# Fitting a helical minibinder to a VapC family toxin

The site on this target, a type II toxin-antitoxin system VapC family toxin from Acidobacteriota, posed a problem of mixed chemistry. Its strands and an adjoining helix presented leucine, isoleucine and methionine side chains, bordered by charged residues and exposed backbone. A binder had to cover the nonpolar surface while leaving the polar groups around it either paired or in water. Every structure and effect described here was computed, and none came from a binding experiment.

Target sequence: MNQIFYADSSVLVKRHVSEIGSAWFQNLLLPASNNSIITAKLSIVEVFSAFNRRKREAKISQIDYNDFAKDFSTISNNEYLILELSDLIIVESNRLLETHPLRAGDAIQLATAIYARNMLRNSRLPFPIFLASDNKLLDAAVAEGFTTDNPNLHP

Starting minibinder, 86 residues: DEDEDDEEDFEEEFEYLKEELEELAKQADEEDAEDIEYFLEVVEEFEDKYYKDKDHKSGKHHSYRSQIKFLQFVLRQLQAKVREKQ

Backbone model:
Amino acid sequence: MNQIFYADSSVLVKRHVSEIGSAWFQNLLLPASNNSIITAKLSIVEVFSAFNRRKREAKISQIDYNDFAKDFSTISNNEYLILELSDLIIVESNRLLETHPLRAGDAIQLATAIYARNMLRNSRLPFPIFLASDNKLLDAAVAEGFTTDNPNLHP
Amino acid sequence: DEDEDDEEDFEEEFEYLKEELEELAKQADEEDAEDIEYFLEVVEEFEDKYYKDKDHKSGKHHSYRSQIKFLQFVLRQLQAKVREKQ
């Protein structure tokens, strides 16, 4: 059975920028695996923000940025299952903020994963493993019933 | 103009989803057929929203392509589930 993952923006960045967990995440996405990645529309902005931050900090060049931005745009259009921000996701995000010590963006990521899980669970399908790099977000996902993994634990 | 072409493509995509789910429900056992019928209702809800947004042209841009891809993904998961029970 092919696996379904929800990936927050910090995980998506690892596909392009070489850092801890990049090789592990890239291996999950080899064509032979037929694994699926679900993410939020917000991740588009957050990944570009992360690329720009690394450029400002001189961790990647302008040429690297141009390549990563182009690759990410192509992959997002062709590979990732991107969910739109809806009123239901906003309501769920607000509940998560009341319950967990999350930033707004992290709450939207987890709420989007919950939405995807509910769609799959209501049809009695396997639902996503939640991937993130931030411990507060991972702890919230576990409390919300997700199996989780952290790419930073896979050097 | 590109939006109009995309809207015609999305109308066909919604019809495809509904037709495939209806046929799949006929092949499935009772439990899976119930799950498929539930998802068919979800697809119909997205389709109604699509036509509402199209008629009003409110200036809000929704990525119906992304929504369609996700619905197609769920269809594929349901198809695999029905086949694996064979």

The starting design met the target with its second and third helices. On helix 3, binder Phe70 lay against target Leu83, Ala116 and Met119, and binder Phe73 against target Ile4, Ser36 and Leu81. Binder Lys69 and Lys81 hydrogen-bonded to the target backbone at Asn77 and Arg124, respectively. On helix 2, binder Glu31, Glu34 and Asp35 formed salt bridges with target Arg124. Each mutant was built on and compared with the best design up to that point, called the incumbent.

## S66H

Predicted affinity was higher with S66H, and this mutant became the incumbent. Binder Ser66, on helix 3, had only grazed target Ile82 and Glu84, whereas histidine rested against target Lys41 and Ile82. The imidazole ring probably filled space that serine could not reach, while remaining polar enough for a spot beside charged residues.

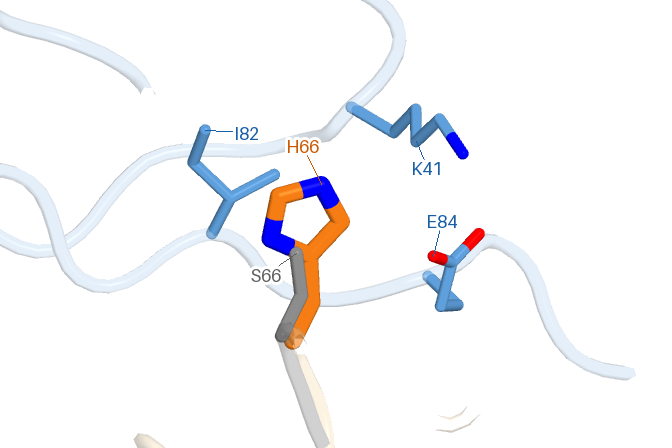
S66H is shown beside target Lys41, Ile82 and Glu84, with the old side chain in gray, the new one in orange and the target residues in blue. Each close-up shows one of several predicted models, with close polar atoms joined by dashes; only those that persist from model to model count as bonds in the text.

## E34K/V74I

E34K/V74I came out ahead in the prediction, and both substitutions were carried forward. On helix 3, binder Val74 had made marginal contact with target Leu120 and Leu125, and the longer isoleucine settled against target Met119. On helix 2, binder Lys34 gave up the glutamate's salt bridge to target Arg124 and found no steady partner.

Target Arg124 instead gained a salt bridge with binder Asp32 and a backbone hydrogen bond with binder Glu31. Binder Lys81 ended up near the arginine's like charge and lost contact with target Leu125. Better nonpolar filling at position 74 was a plausible source of the gain, but so was the rearrangement around the arginine, and neither substitution was tested alone.

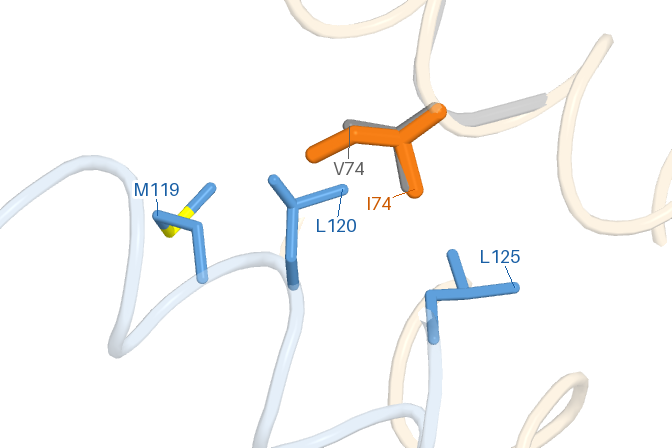
V74I is shown with target Met119, Leu120 and Leu125.

## F73V

F73V was predicted to bind far more weakly and was discarded. Binder Phe73, on helix 3, had spanned the target's strand residues Ile4, Ser36 and Leu81. Valine kept the two aliphatic partners but no longer reached the serine. Binder His66 shifted from target Lys41 toward target Asn77 and the Tyr80 backbone, and binder Gln77 picked up target Ile4, without making good the loss. A short, branched side chain probably left this patch underfilled, and valine's modest helix propensity may have added to the cost.

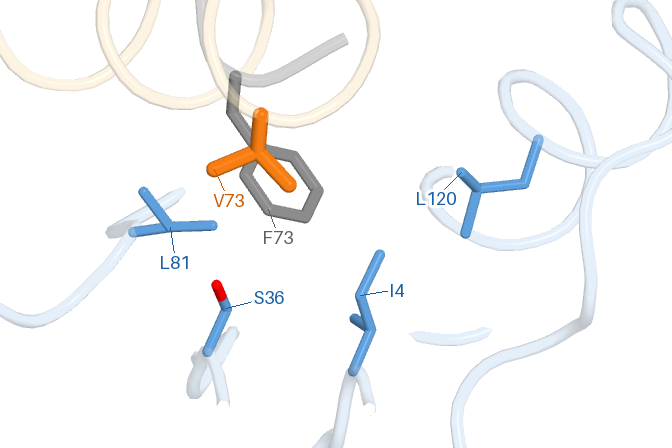
F73V is shown facing target Ile4, Ser36, Leu81 and Leu120.

## S63A/I68L

S63A/I68L scored about level with the incumbent, which stayed in place. Both positions lay on helix 3. Binder Ala63 sat against target Glu84, which the serine had only brushed, and position 68 had no lasting target contact as either isoleucine or leucine. New hydrogen bonds joined binder His66 to target Glu84 and binder Gln67 to target Tyr115, while binder Phe70 lost contact with target Ile38. These changes may have cancelled, or the new bonds may have offered little over bonds to water.

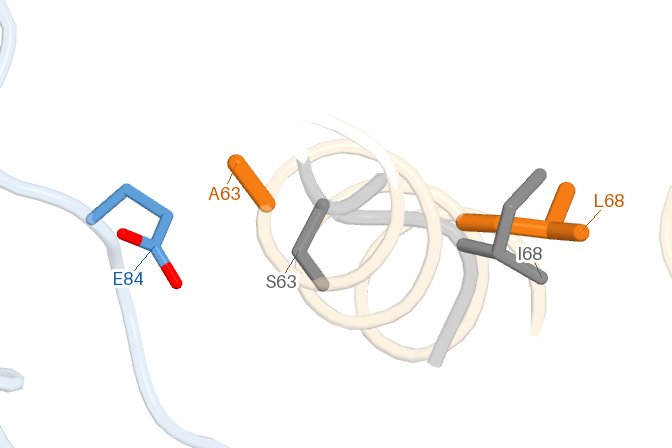
S63A and I68L are shown with target Glu84.

## D35N/L78K

D35N/L78K fell far behind in the prediction and was dropped. The mutant could not be placed reliably on the target, so its contacts were unknown. In the incumbent, binder Asp35 on helix 2 had touched target Ser123 and paired with target Arg124, and binder Leu78 on helix 3 had rested against target Leu125. Putting a lysine against that leucine, near an arginine, was a likely liability, although its effect could not be separated from that of D35N.

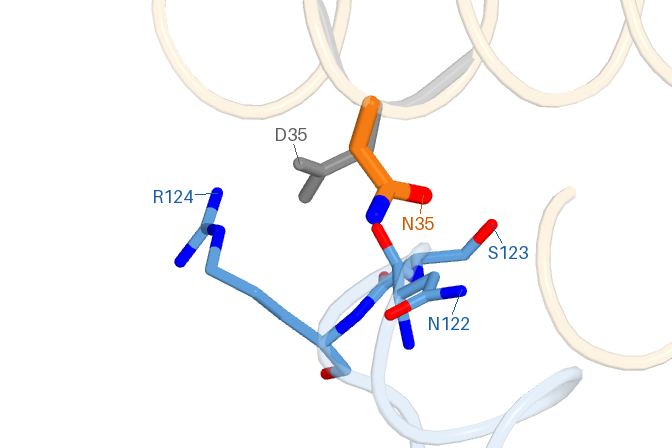
D35N is shown near target Asn122, Ser123 and Arg124, with the mutant laid onto the incumbent's pose.

## Y51D

Y51D left predicted affinity essentially unchanged and was not kept. Binder position 51, on helix 2, made no persistent contact with the target as tyrosine or as aspartate. Its distance from the interface probably explained why exchanging an aromatic ring for a charge mattered so little.

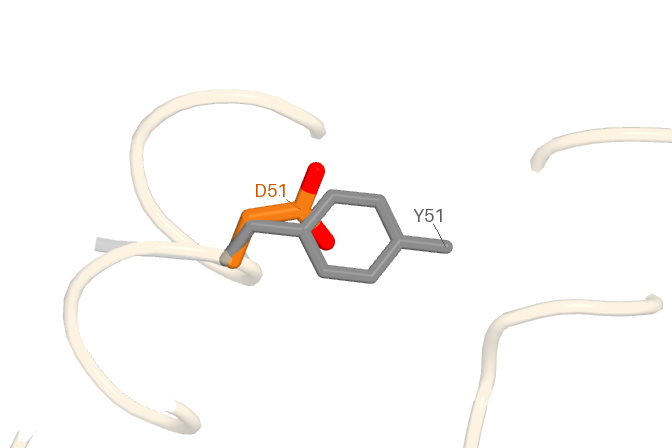
Y51D is shown with no target residue close enough to be drawn.

## F39Y/F73Y

F39Y/F73Y scored below the incumbent and was set aside. Each substitution added a hydroxyl to a ring. On helix 2, binder Tyr39 skimmed target Met119 as well as Ser123, and on helix 3, binder Tyr73 retained target Ile4, Ser36 and Leu81. Binder Phe70 gained target Leu81, while binder His66 lost target Lys41. Neither hydroxyl gained a hydrogen bond to the target, so the cost may have come from partly burying an unpaired polar group, though which ring was responsible remained open.

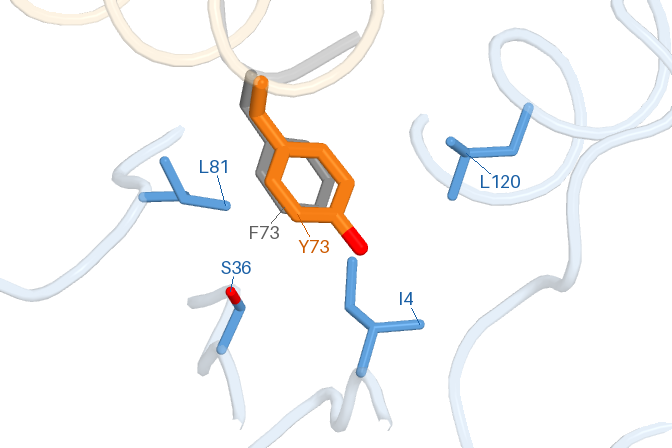
F73Y is shown against target Ile4, Ser36, Leu81 and Leu120.

## D35N/S63D

D35N/S63D was predicted to destabilize the complex, so the incumbent stood. Binder Asn35 still lay against target Ser123 and Arg124 but could not form the salt bridge. That arginine also lost its backbone hydrogen bond with binder Glu31 and its pairing with binder Asp32. On helix 3, binder Asp63 brought a negative charge close to target Glu84. Added repulsion, lost attraction or both could have accounted for the result.

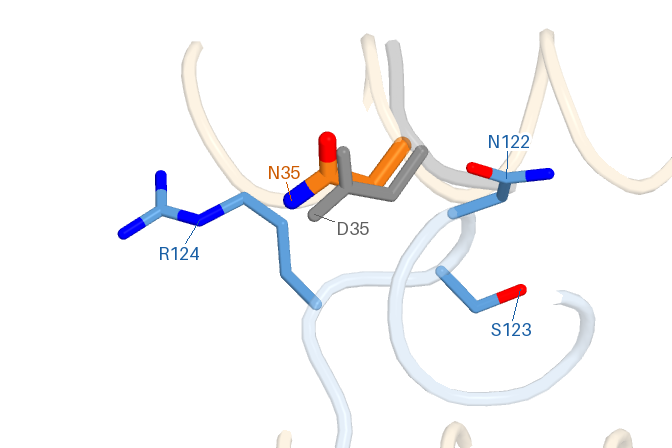
D35N is shown beside target Asn122, Ser123 and Arg124.

## K81Q

With K81Q, predicted affinity was lower, and the lysine was retained. Binder Lys81, late in helix 3, had donated a hydrogen bond to the backbone of target Arg124 despite lying near that residue's positive charge. Glutamine removed the repulsion but also lost the bond, keeping only glancing contact with target Ser123, Arg124 and Leu125. The backbone bond was apparently worth more than the like charges cost.

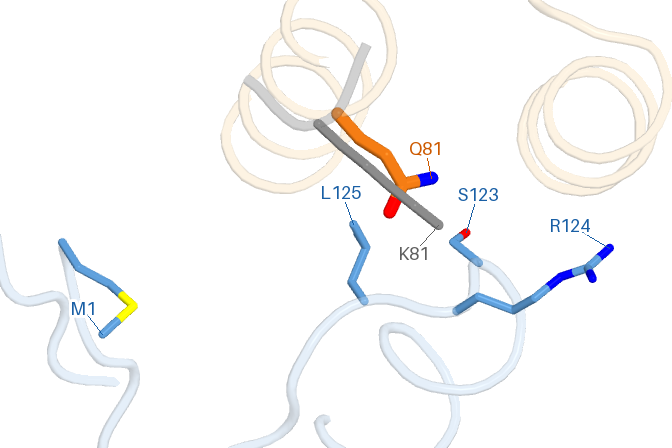
K81Q is shown with target Met1, Ser123, Arg124 and Leu125.

## S63R

S63R made no appreciable difference to the prediction and was not adopted. Like the serine before it, binder Arg63 made only slight contact with target Glu84, and no salt bridge formed. A nearby opposite charge seemed insufficient to hold a long, flexible side chain in a useful position.

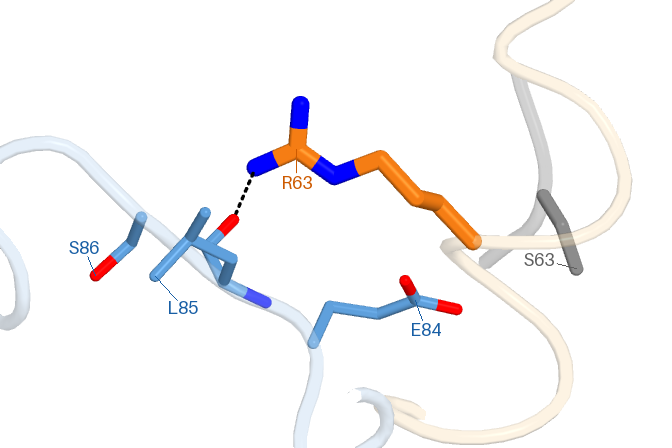
S63R is shown near target Glu84, Leu85 and Ser86.

## Q77R

Q77R came out about even with the incumbent, and glutamine stayed. Binder Gln77, on helix 3, had leaned on target Leu125. Arginine preserved that contact, reached target Ile4 and hydrogen-bonded to the backbone of target Asn2. The added contacts did not explain the flat outcome, though ordering a long side chain against the target's N-terminus may have cost as much as it returned.

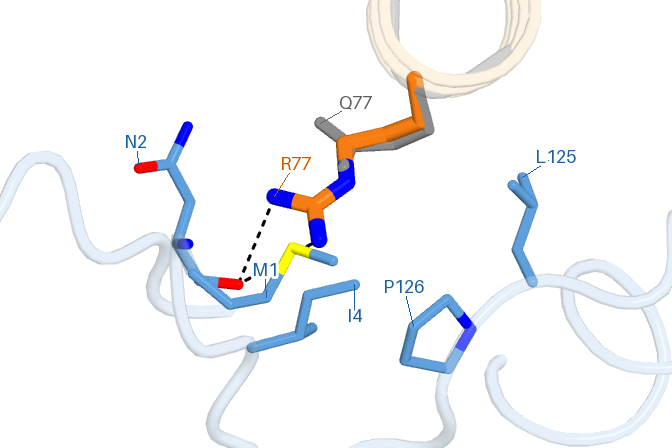
Q77R is shown among target Met1, Asn2, Ile4, Leu125 and Pro126.

## K69L

K69L was predicted to destabilize the complex severely and was rejected. Binder Lys69, on helix 3, had hydrogen-bonded to the backbone of target Asn77, near the end of a target helix. Leucine could not make that bond and scarcely reached target Leu81. A new bond from binder Lys81 to the backbone of target Ser123 did not compensate. Carbonyls at a helix's C-terminal end often lack partners, which probably made this spot well suited to a lysine's ammonium group.

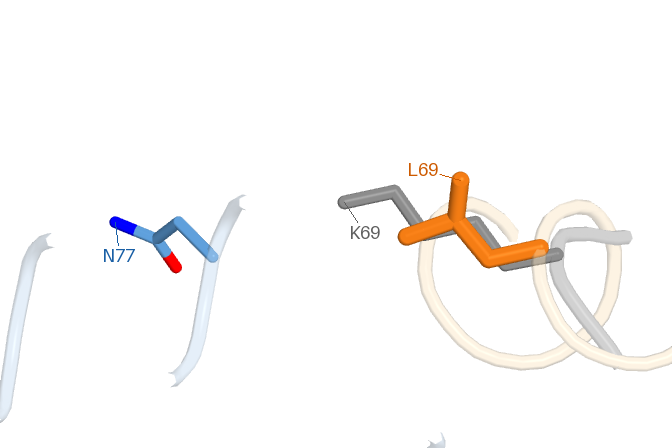
K69L is shown beside target Asn77.

## F39N/K81Q

F39N/K81Q was predicted to bind more weakly, and neither substitution was kept. On helix 2, binder Asn39 formed a hydrogen bond to target Ser123, which the phenylalanine had only brushed. Binder Gln81 again lost the bond to the target Arg124 backbone and lay loosely by target Arg124 and Leu125. Since K81Q alone had also fallen behind, the simplest reading was that the new bond failed to rescue it.

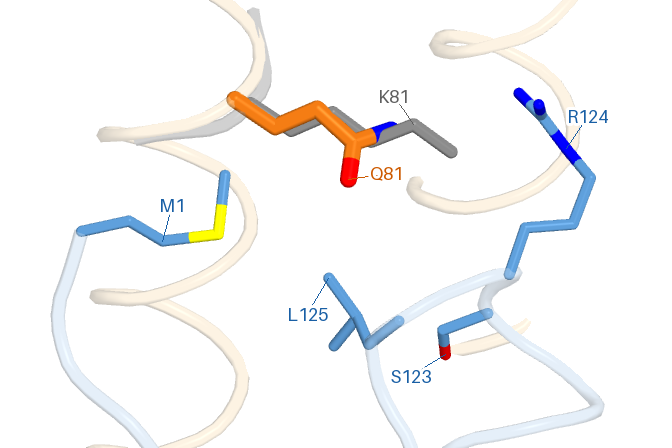
K81Q is shown in this double mutant with target Met1, Ser123, Arg124 and Leu125.

## D35N/I74F

D35N/I74F scored far below the incumbent and went no further. Binder Phe74 touched target Met119, Leu120, Ser123 and Leu125, where isoleucine had engaged only the methionine. Binder Asn35 again lacked the salt bridge to target Arg124, and the backbone bond from binder Glu31 and the pairing with binder Asp32 disappeared too. Binder His66 also lost target Lys41. The ring may have crowded the interface despite its wider contacts, but its share of the loss was not isolated.

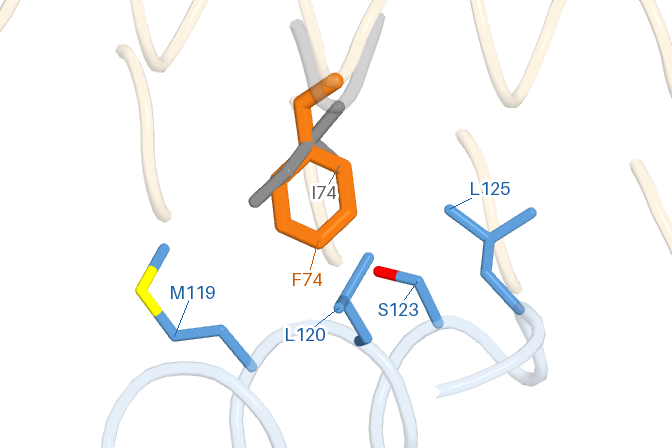
I74F is shown against target Met119, Leu120, Ser123 and Leu125.

## D35G/S58P

D35G/S58P was predicted to bind more tightly and became the incumbent. Binder Gly35 only skirted target Asn122, Ser123 and Arg124. The arginine lost its salt bridges to binder positions 35 and 32 and its backbone bond with binder Glu31, and binder Tyr38 lost its hydrogen bond to target Asn122. In return, binder Tyr38 gained contact with target Met119 and binder Leu78 with target Ser123. Binder position 58, in a loop, had no steady target contact before or after.

Removing the side chain at position 35 may have let the helices settle more snugly, or proline may have stiffened the loop. Either way, the Asp35 salt bridge was dispensable here, which cautioned against blaming its loss alone for the earlier D35N results.

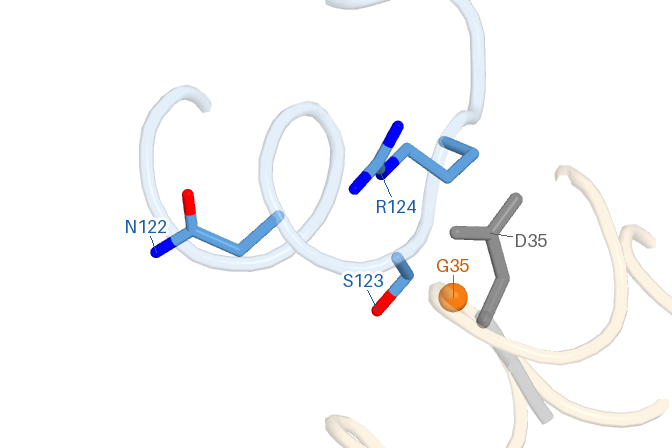
D35G is shown with target Asn122, Ser123 and Arg124.

## E34K/D35G/S58P/S66H/V74I together

The best design carried these five substitutions. It came out far ahead of the starting design in the prediction, and its interface was modelled with confidence.

Final sequence: DEDEDDEEDFEEEFEYLKEELEELAKQADEEDAKGIEYFLEVVEEFEDKYYKDKDHKPGKHHSYRHQIKFLQFILRQLQAKVREKQ

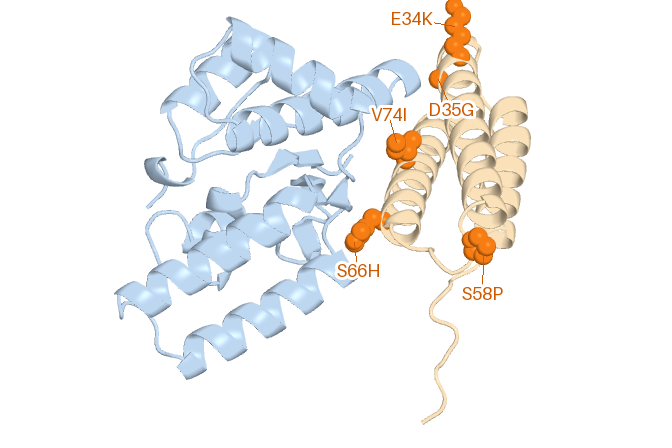
The whole final complex is shown with the target in pale blue, the binder in pale orange and the side chains that differ from the start as orange spheres.

## What the target wanted from a binder

The predictions favored a nonpolar face on binder helix 3, with phenylalanine at 73 over target Ile4, Ser36 and Leu81, and histidine at 66 against target Ile82. The best design also held isoleucine at 74 against target Met119 and leucine at 78 against target Leu125, though both positions were varied only in double mutants. Binder Phe70, Tyr38 and Val42 converged on target Met119, and binder Glu31 paired with target Arg124, but none of these was varied.

At the margins, the predictions favored lysines at binder positions 69 and 81, each bonded to target backbone. On helix 2, they did not require acids at 34 or 35, and glycine at 35 did well alongside proline at loop position 58. Binder positions 51, 63, 68 and 77 tolerated some change without benefit.

The clearest things to avoid were shrinking binder Phe73 and giving up either lysine's backbone bond. On the weaker evidence of double mutants, the predictions also disfavored tyrosines at 39 and 73 together, and asparagine at 35 combined with an acid at 63, an aromatic ring at 74 or a lysine at 78.